# A two-helix minibinder against a CheY-like receiver domain

Target sequence: MLNKLFSPRNFNPKPLTILIVEPNPCRKAFLGRAIELRRPQHKILAVDELEQVFSLMYGEVALDLIFFDIETEKDTNNLKIIKAISPNTALVHWSNYKHPEVVELLNELGVKTFCMKDSKPKTIIQAIDTVEKNPNILYVDERLNNCLPLLNA

Starting binder sequence: SSSSSSSEELRKFAKLLTKDFNKFMDSIAEKYSSSSSPEKKKEYKKEAKELLKQFKKLIDIYNDDDDD

Structure prediction before any mutation:
């Protein structure tokens, strides 16, 4: 194993620019602080609404990862636009919403990472690390296993 | 030595989140104080109560659900 005294490369992820989309200020701070403490190399940006991502993209901010909650959206249109404009930006669904049909729709739209708002910080960090290593890996909080049909064969 | 790195991390998280919470509460308090509308004052009180409830829930998630 490539080994220094601490983790090999697969445990020292490259710096990512991460956007948190969350209107609730305490939830936004919770997630931002949880990431900041365990992965200080990441740049954390935050907005209240997913639509605000377009201002960031016009400002040429490269986003690697976006945390969002479909329950705060009227429909999936902004997600579709983001995937079209920035196909390499990973979308992470961070929501206590468990409805299987919507979770399947999000996966069909390219969402590969599903966390819950009450996921432990270590689960969130593992999700981020998984996205950094390989954004095509399906990562799902255990409590959502029944919502993704075995996970979208 | 110090507590495990897990325990120190928890203390840092709680300190930072508490600081953020206090900043949010101060913002609501300023809006409350500067408002002349009784209806707006009532809304700000309700907002503060909801913010406190949310903060307690988030601290519990970080502190109490890590028996893995």

The target was a response regulator from Pleurocapsales, containing a CheY-like receiver domain and an HTH DNA-binding domain; the sequence shown may cover just one domain. The site combined a largely helical stretch, from target N24 to R38, with a neighboring segment from K117 to K122. It offered nonpolar side chains (A29, F30, A34, L37, P121) among many basic ones (R27, R33, R38, K120, K122). The 68-residue binder laid two helices across this surface.

All structures and outcomes here were computed, and none was tested experimentally. Each mutant was made from, and compared with, the best design up to that point, called the template.

## Helix 1 and the surface around target R33

The first mutant, L16->W, was predicted to be deleterious. Binder L16 had rested against target R33 and L37, and with tryptophan there the complex could not be modelled reliably. The large indole ring may have been hard to accommodate, though that was only an inference.

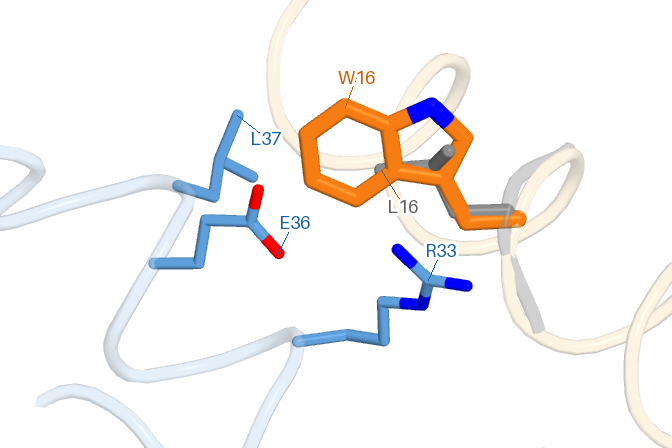
L16->W near target R33, E36 and L37, with the old side chain in gray, the new one in orange and the target's residues in blue. Throughout, dashed lines are the polar contacts of just the one model drawn; some don't hold up in repeat predictions, and the text doesn't count them.

The combination of K12->M, L16->D, L51->M and D65->Y also underperformed in silico. In the template, binder K12 and L16 touched target L37, while L51 met target C26 and D65 met target K120. The mutant had no dependable binding geometry. Aspartate is a poor partner for a leucine, but no single change could be blamed.

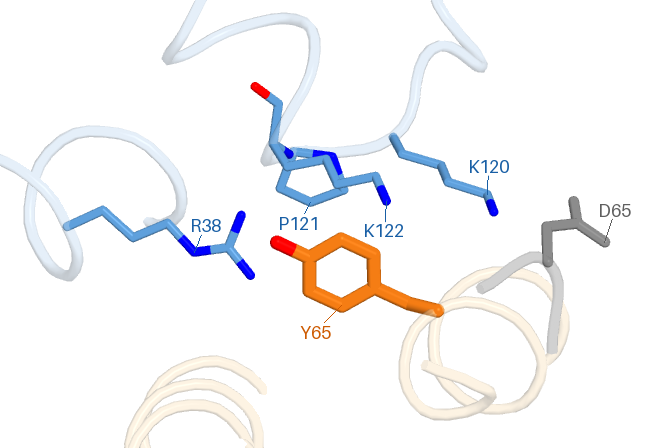
D65->Y, with the mutant laid onto the earlier design's pose, near target R38, K120, P121 and K122.

F24->M was predicted to be neutral. The binder's phenylalanine had covered target P25, C26 and A29, and methionine kept P25 and C26. Binder Q54 also lost its hydrogen bond and packing with target R27. A flexible hydrophobic chain apparently served about as well as a ring here, and the template kept F24.

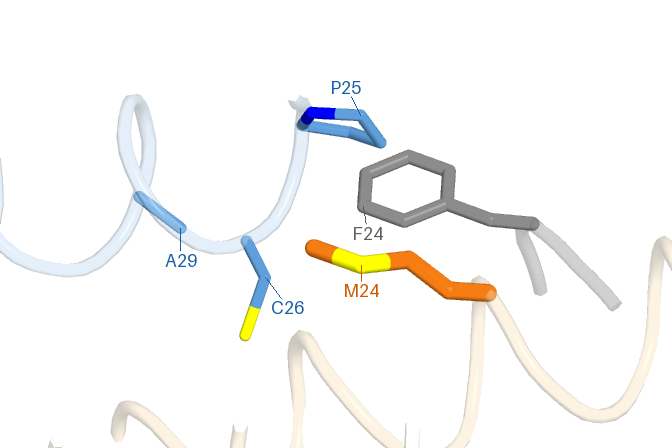
F24->M beside target P25, C26 and A29.

## The outer surface of helix 2

K40->E was predicted to be tolerated, with no real gain, and was not kept. Neither residue at this binder position made a lasting contact with the target, which probably explained why reversing the charge mattered so little.

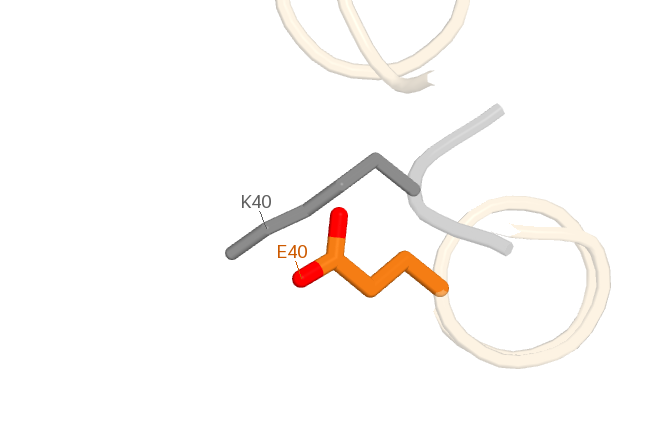
K40->E, with no target residue close enough to be drawn.

## Helix 1, from target F30 to R38

With L17->M, the modelled interaction got much stronger. Methionine lay against target A29 and F30, just as leucine had. Elsewhere, binder F13 lost contact with target A34, and binder D68 lost its salt bridge to target K120. The contacts did not explain so large a gain, although an unbranched, flexible side chain might have fitted the F30 ring more closely. This mutant became the template.

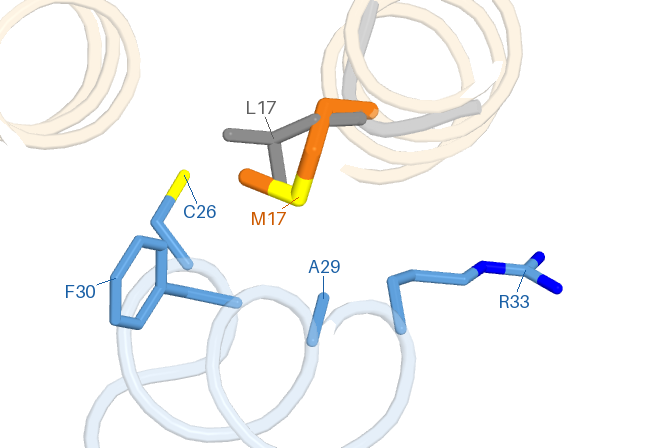
L17->M among target C26, A29, F30 and R33.

S6->F was predicted to be beneficial. The binder's serine had made no persistent contact, and phenylalanine only grazed target R38. Meanwhile, binder D64 gained a backbone hydrogen bond to target K120. The benefit may have been indirect, since the ring itself did so little at the interface. F6 was carried forward alongside M17.

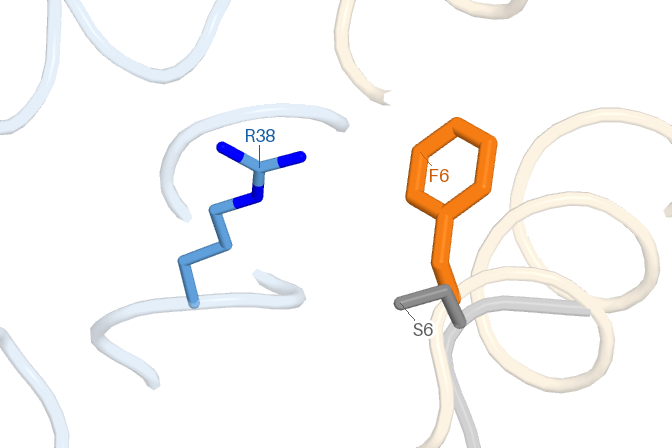
S6->F near target R38.

## The end of helix 2 and the adjoining hydrophobic face

The D65->N mutant was expected to be a much weaker binder. By this stage, binder D65 formed a salt bridge with target R38, packed against K120, P121 and K122, and hydrogen-bonded to the K122 backbone. Asparagine held none of these contacts steadily. Because the two side chains are nearly the same size, the negative charge was probably what anchored this position in its basic surroundings.

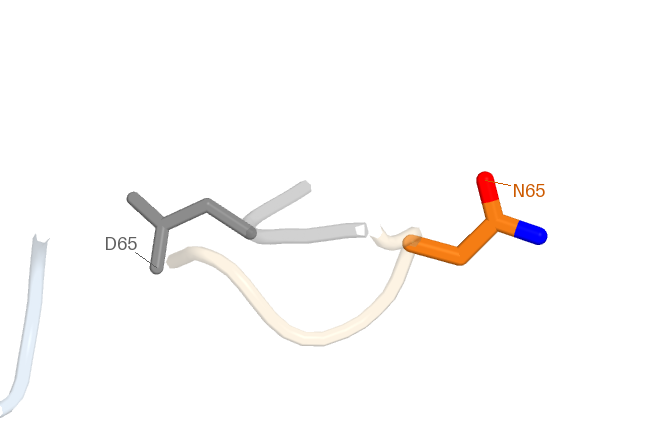
D65->N, with the old binder laid onto the new pose and no target residue close enough to be drawn.

Together, F13->T, D20->G, F55->I and D65->F were predicted to be severely damaging. Binder F13 had covered target F30, R33 and L37, D20 had paired with target R33, and F55 had only brushed target C26. No trustworthy pose emerged for the mutant. Losing the D65 carboxylate again was a plausible cause, but a large ring and another salt bridge went with it.

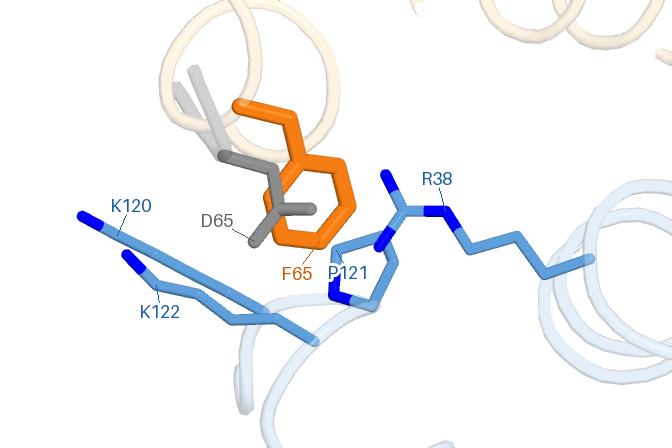
D65->F, with the mutant laid onto the earlier design's pose, near target R38, K120, P121 and K122.

A mutant carrying F13->K, L16->D, Q54->W and Y62->I underperformed badly in silico. Binder Y62 had spanned target F30, A34 and P121, and Q54 had leaned on target R27. Again the binder could not be placed with confidence. Putting charges at binder positions 13 and 16 while shrinking position 62 probably disrupted the nonpolar face, though the effects could not be separated.

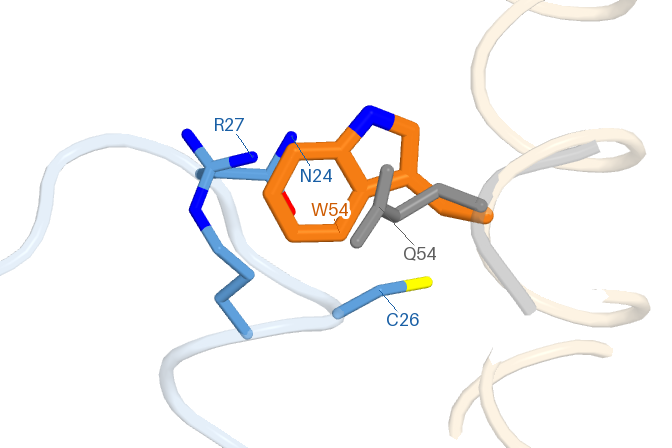
Q54->W, with the mutant laid onto the earlier design's pose, near target N24, C26 and R27.

## Helix 2 along target C26, R27 and K117

The set K12->L, Q54->E, L58->Y and D64->S was predicted to be advantageous. Binder L12 kept the contact with target L37, although L16 lost its own. Binder E54 turned simple packing against target R27 into a salt bridge. Binder Y58 gave up the leucine's contact with target C26, kept R27 and F30, and added a hydrogen bond to the K117 backbone. Binder S64 preserved the backbone hydrogen bond to target K120. The new polar interactions were plausible sources of the gain, but this mutant isolated neither. All four changes entered the template.

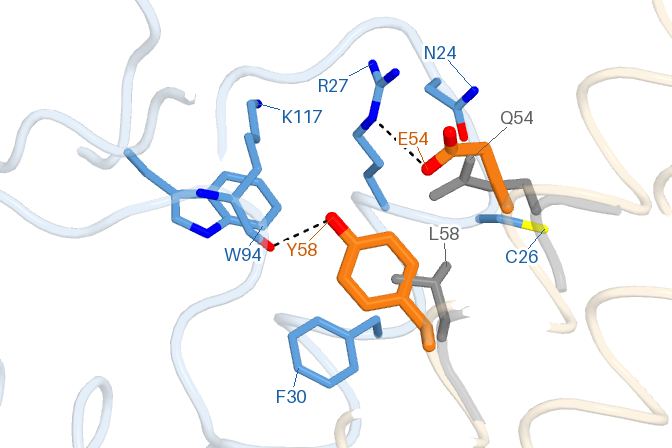
L58->Y and Q54->E among target N24, C26, R27, F30, W94 and K117.

When L51->N, Y58->I, I61->M and S64->Y were combined, the modelled interaction got far weaker. Binder N51 kept target C26 but lost P25. Binder I58 touched target C26 and F30, giving up R27 and the K117 hydrogen bond, while M61 met target F30 and D118 as before. Binder Y64 scarcely reached target K120, and D65 stopped packing against it. A new contact between binder M17 and target R33 apparently could not offset these scattered losses.

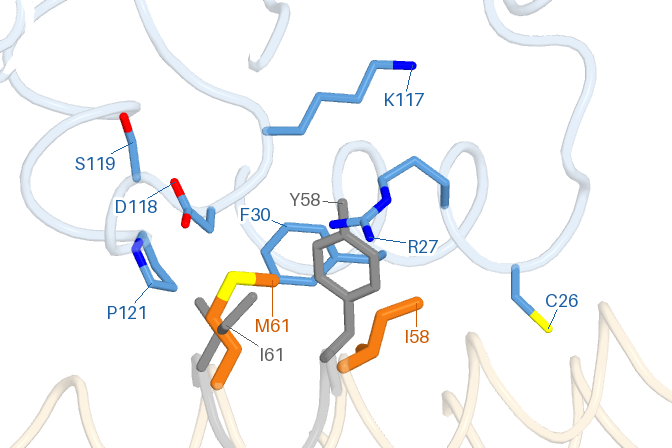
I61->M and Y58->I near target C26, R27, F30, K117, D118, S119 and P121.

N63->D was predicted to be neutral, so the template was unchanged. Binder position 63 had no stable contact with the target in either form. Extra negative charge seemed to offer little without a partner, even so close to D65.

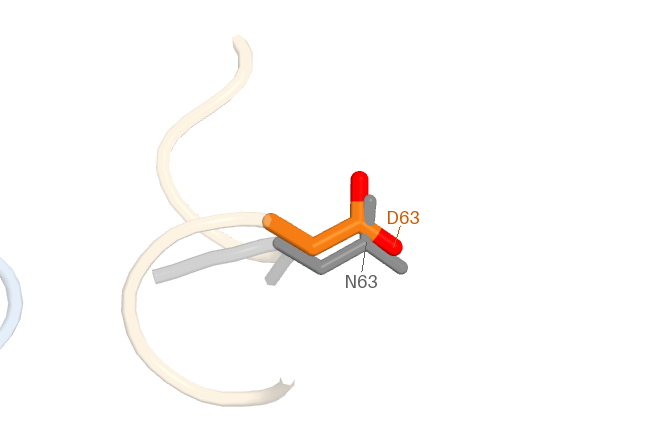
N63->D, with no target residue near enough to be shown.

L51->F was expected to give a weaker binder. The ring touched target P25 and C26, as leucine had, and binder E54 gained contact with C26. However, binder F24 lost target C26 and A29, and S64 lost its hydrogen bond to target K120. The bulkier residue may have crowded F24 and shifted the binder.

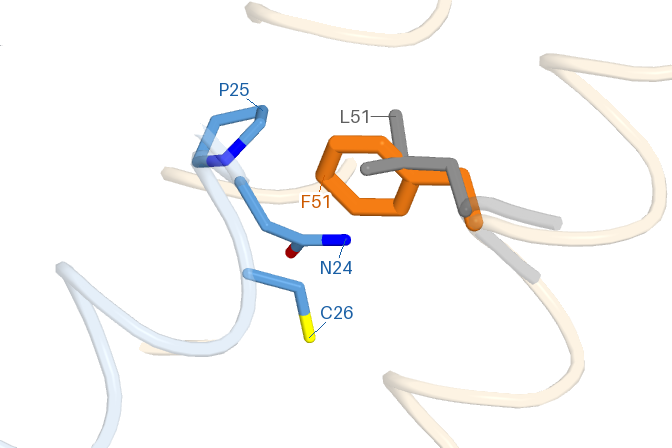
L51->F beside target N24, P25 and C26.

## Both helices around target F30

The mutant with L12->Y, L16->E, E54->D and I61->Y was predicted to be strongly deleterious. Binder Y12 reached target L2 as well as L37, E16 formed a salt bridge with target R33, and Y61 retained target F30 and D118. Binder Y58 and Y62 gained hydrogen bonds to target R27 and R38, respectively. However, the shorter binder D54 traded the R27 salt bridge for contacts with target N24 and C26. Binder Y58 also lost its bond to target K117, E9 its packing on target R38, and L51 its contact with target P25. New contacts were thus no guarantee of a better fit, and the responsible change remained unclear.

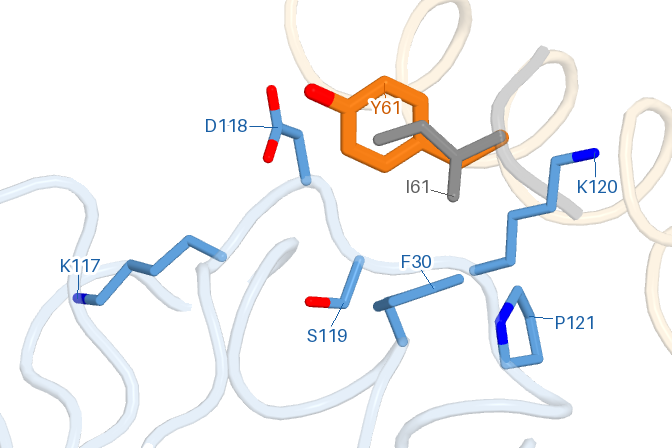
I61->Y near target F30, K117, D118, S119, K120 and P121.

F13->V underperformed by a wide margin in silico. The binder's ring had bridged target F30, R33 and L37, whereas valine reached only L37. Binder D65 also lost its packing against target K120. Valine is hydrophobic too, so this position seemed to need size and reach as well.

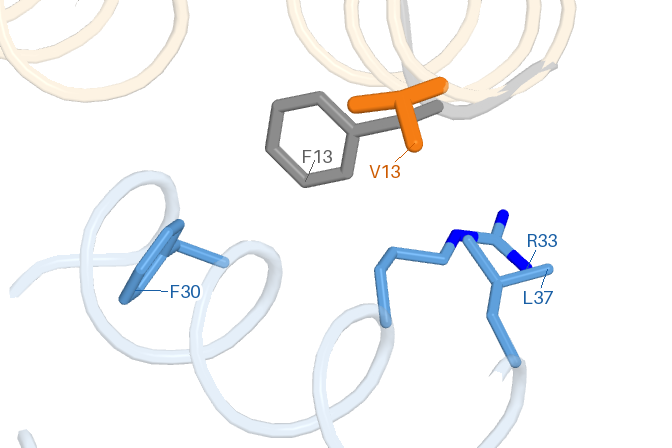
F13->V facing target F30, R33 and L37.

Combining L12->F, L51->F, K57->T and S64->Y was predicted to be very damaging. Binder F12, F51 and Y64 kept their predecessors' contacts, and T57 lost only a faint touch on target N96 and D118. As with L51->F alone, binder F24 came away from target C26 and A29 while E54 moved against C26. This repetition supported crowding at position 51, but the contacts did not explain the larger penalty.

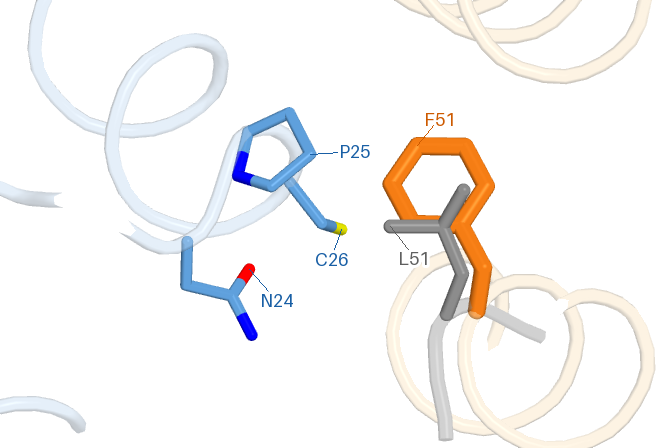
L51->F next to target N24, P25 and C26.

With Y58->E, the modelled interaction got much weaker. The binder's glutamate touched only target F30, losing the tyrosine's packing on R27 and hydrogen bond to K117. Binder M17 gained target R33 and E54 gained C26, but L51 lost target P25, and both S64 and D65 lost contacts with target K120. Despite the nearby arginine, this position appeared to suit a large, mostly nonpolar side chain better than an acid.

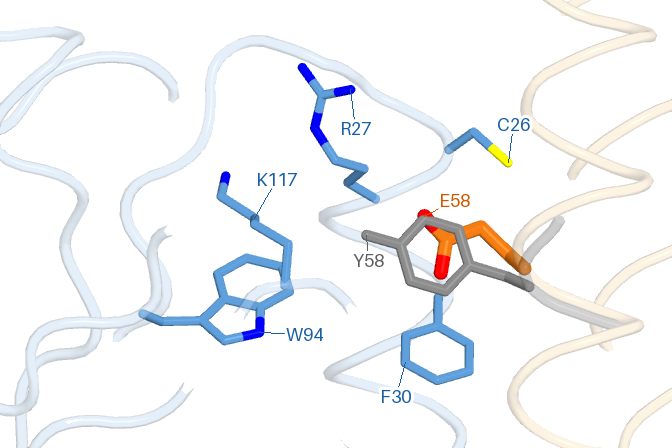
Y58->E among target C26, R27, F30, W94 and K117.

## The whole interface

The best design carried S6->F, K12->L, L17->M, Q54->E, L58->Y and D64->S. It far outperformed the starting binder in silico, and its interface was modelled with confidence.

Final binder sequence: SSSSSFSEELRLFAKLMTKDFNKFMDSIAEKYSSSSSPEKKKEYKKEAKELLKEFKKYIDIYNSDDDD

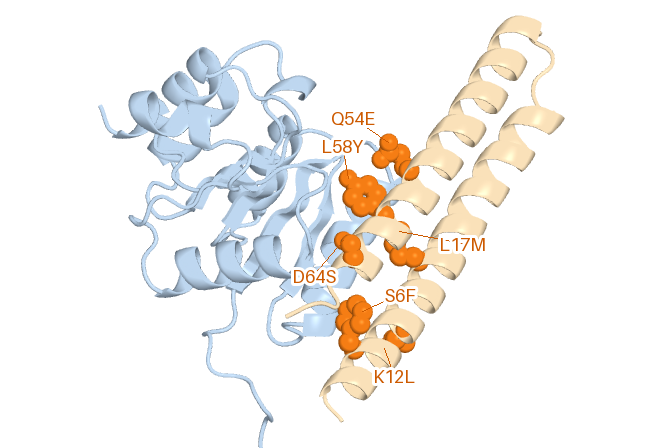
The final complex, with the target in pale blue, the binder in pale orange and the side chains that differ from the start as orange spheres.

The predictions favored a hydrophobic center around target F30, built from binder F13, M17, Y58, I61 and Y62. Single changes supported a large ring at position 13, methionine over leucine at 17, and tyrosine over glutamate at 58, where the binder could also bond to the target's K117 backbone. Leucine suited binder positions 16 and 51, while position 24 accepted phenylalanine or methionine.

Around that center, the favored designs set acids against the target's arginines: binder D65 and E9 against R38, D20 against R33, and E54 against R27. Of these, only D65 was replaced on its own, and its charge appeared crucial. The predictions argued against removing that charge, shrinking position 13, placing an acid at 58, or putting tryptophan at 16 or phenylalanine at 51. Acids added at binder positions without a target partner brought no predicted benefit.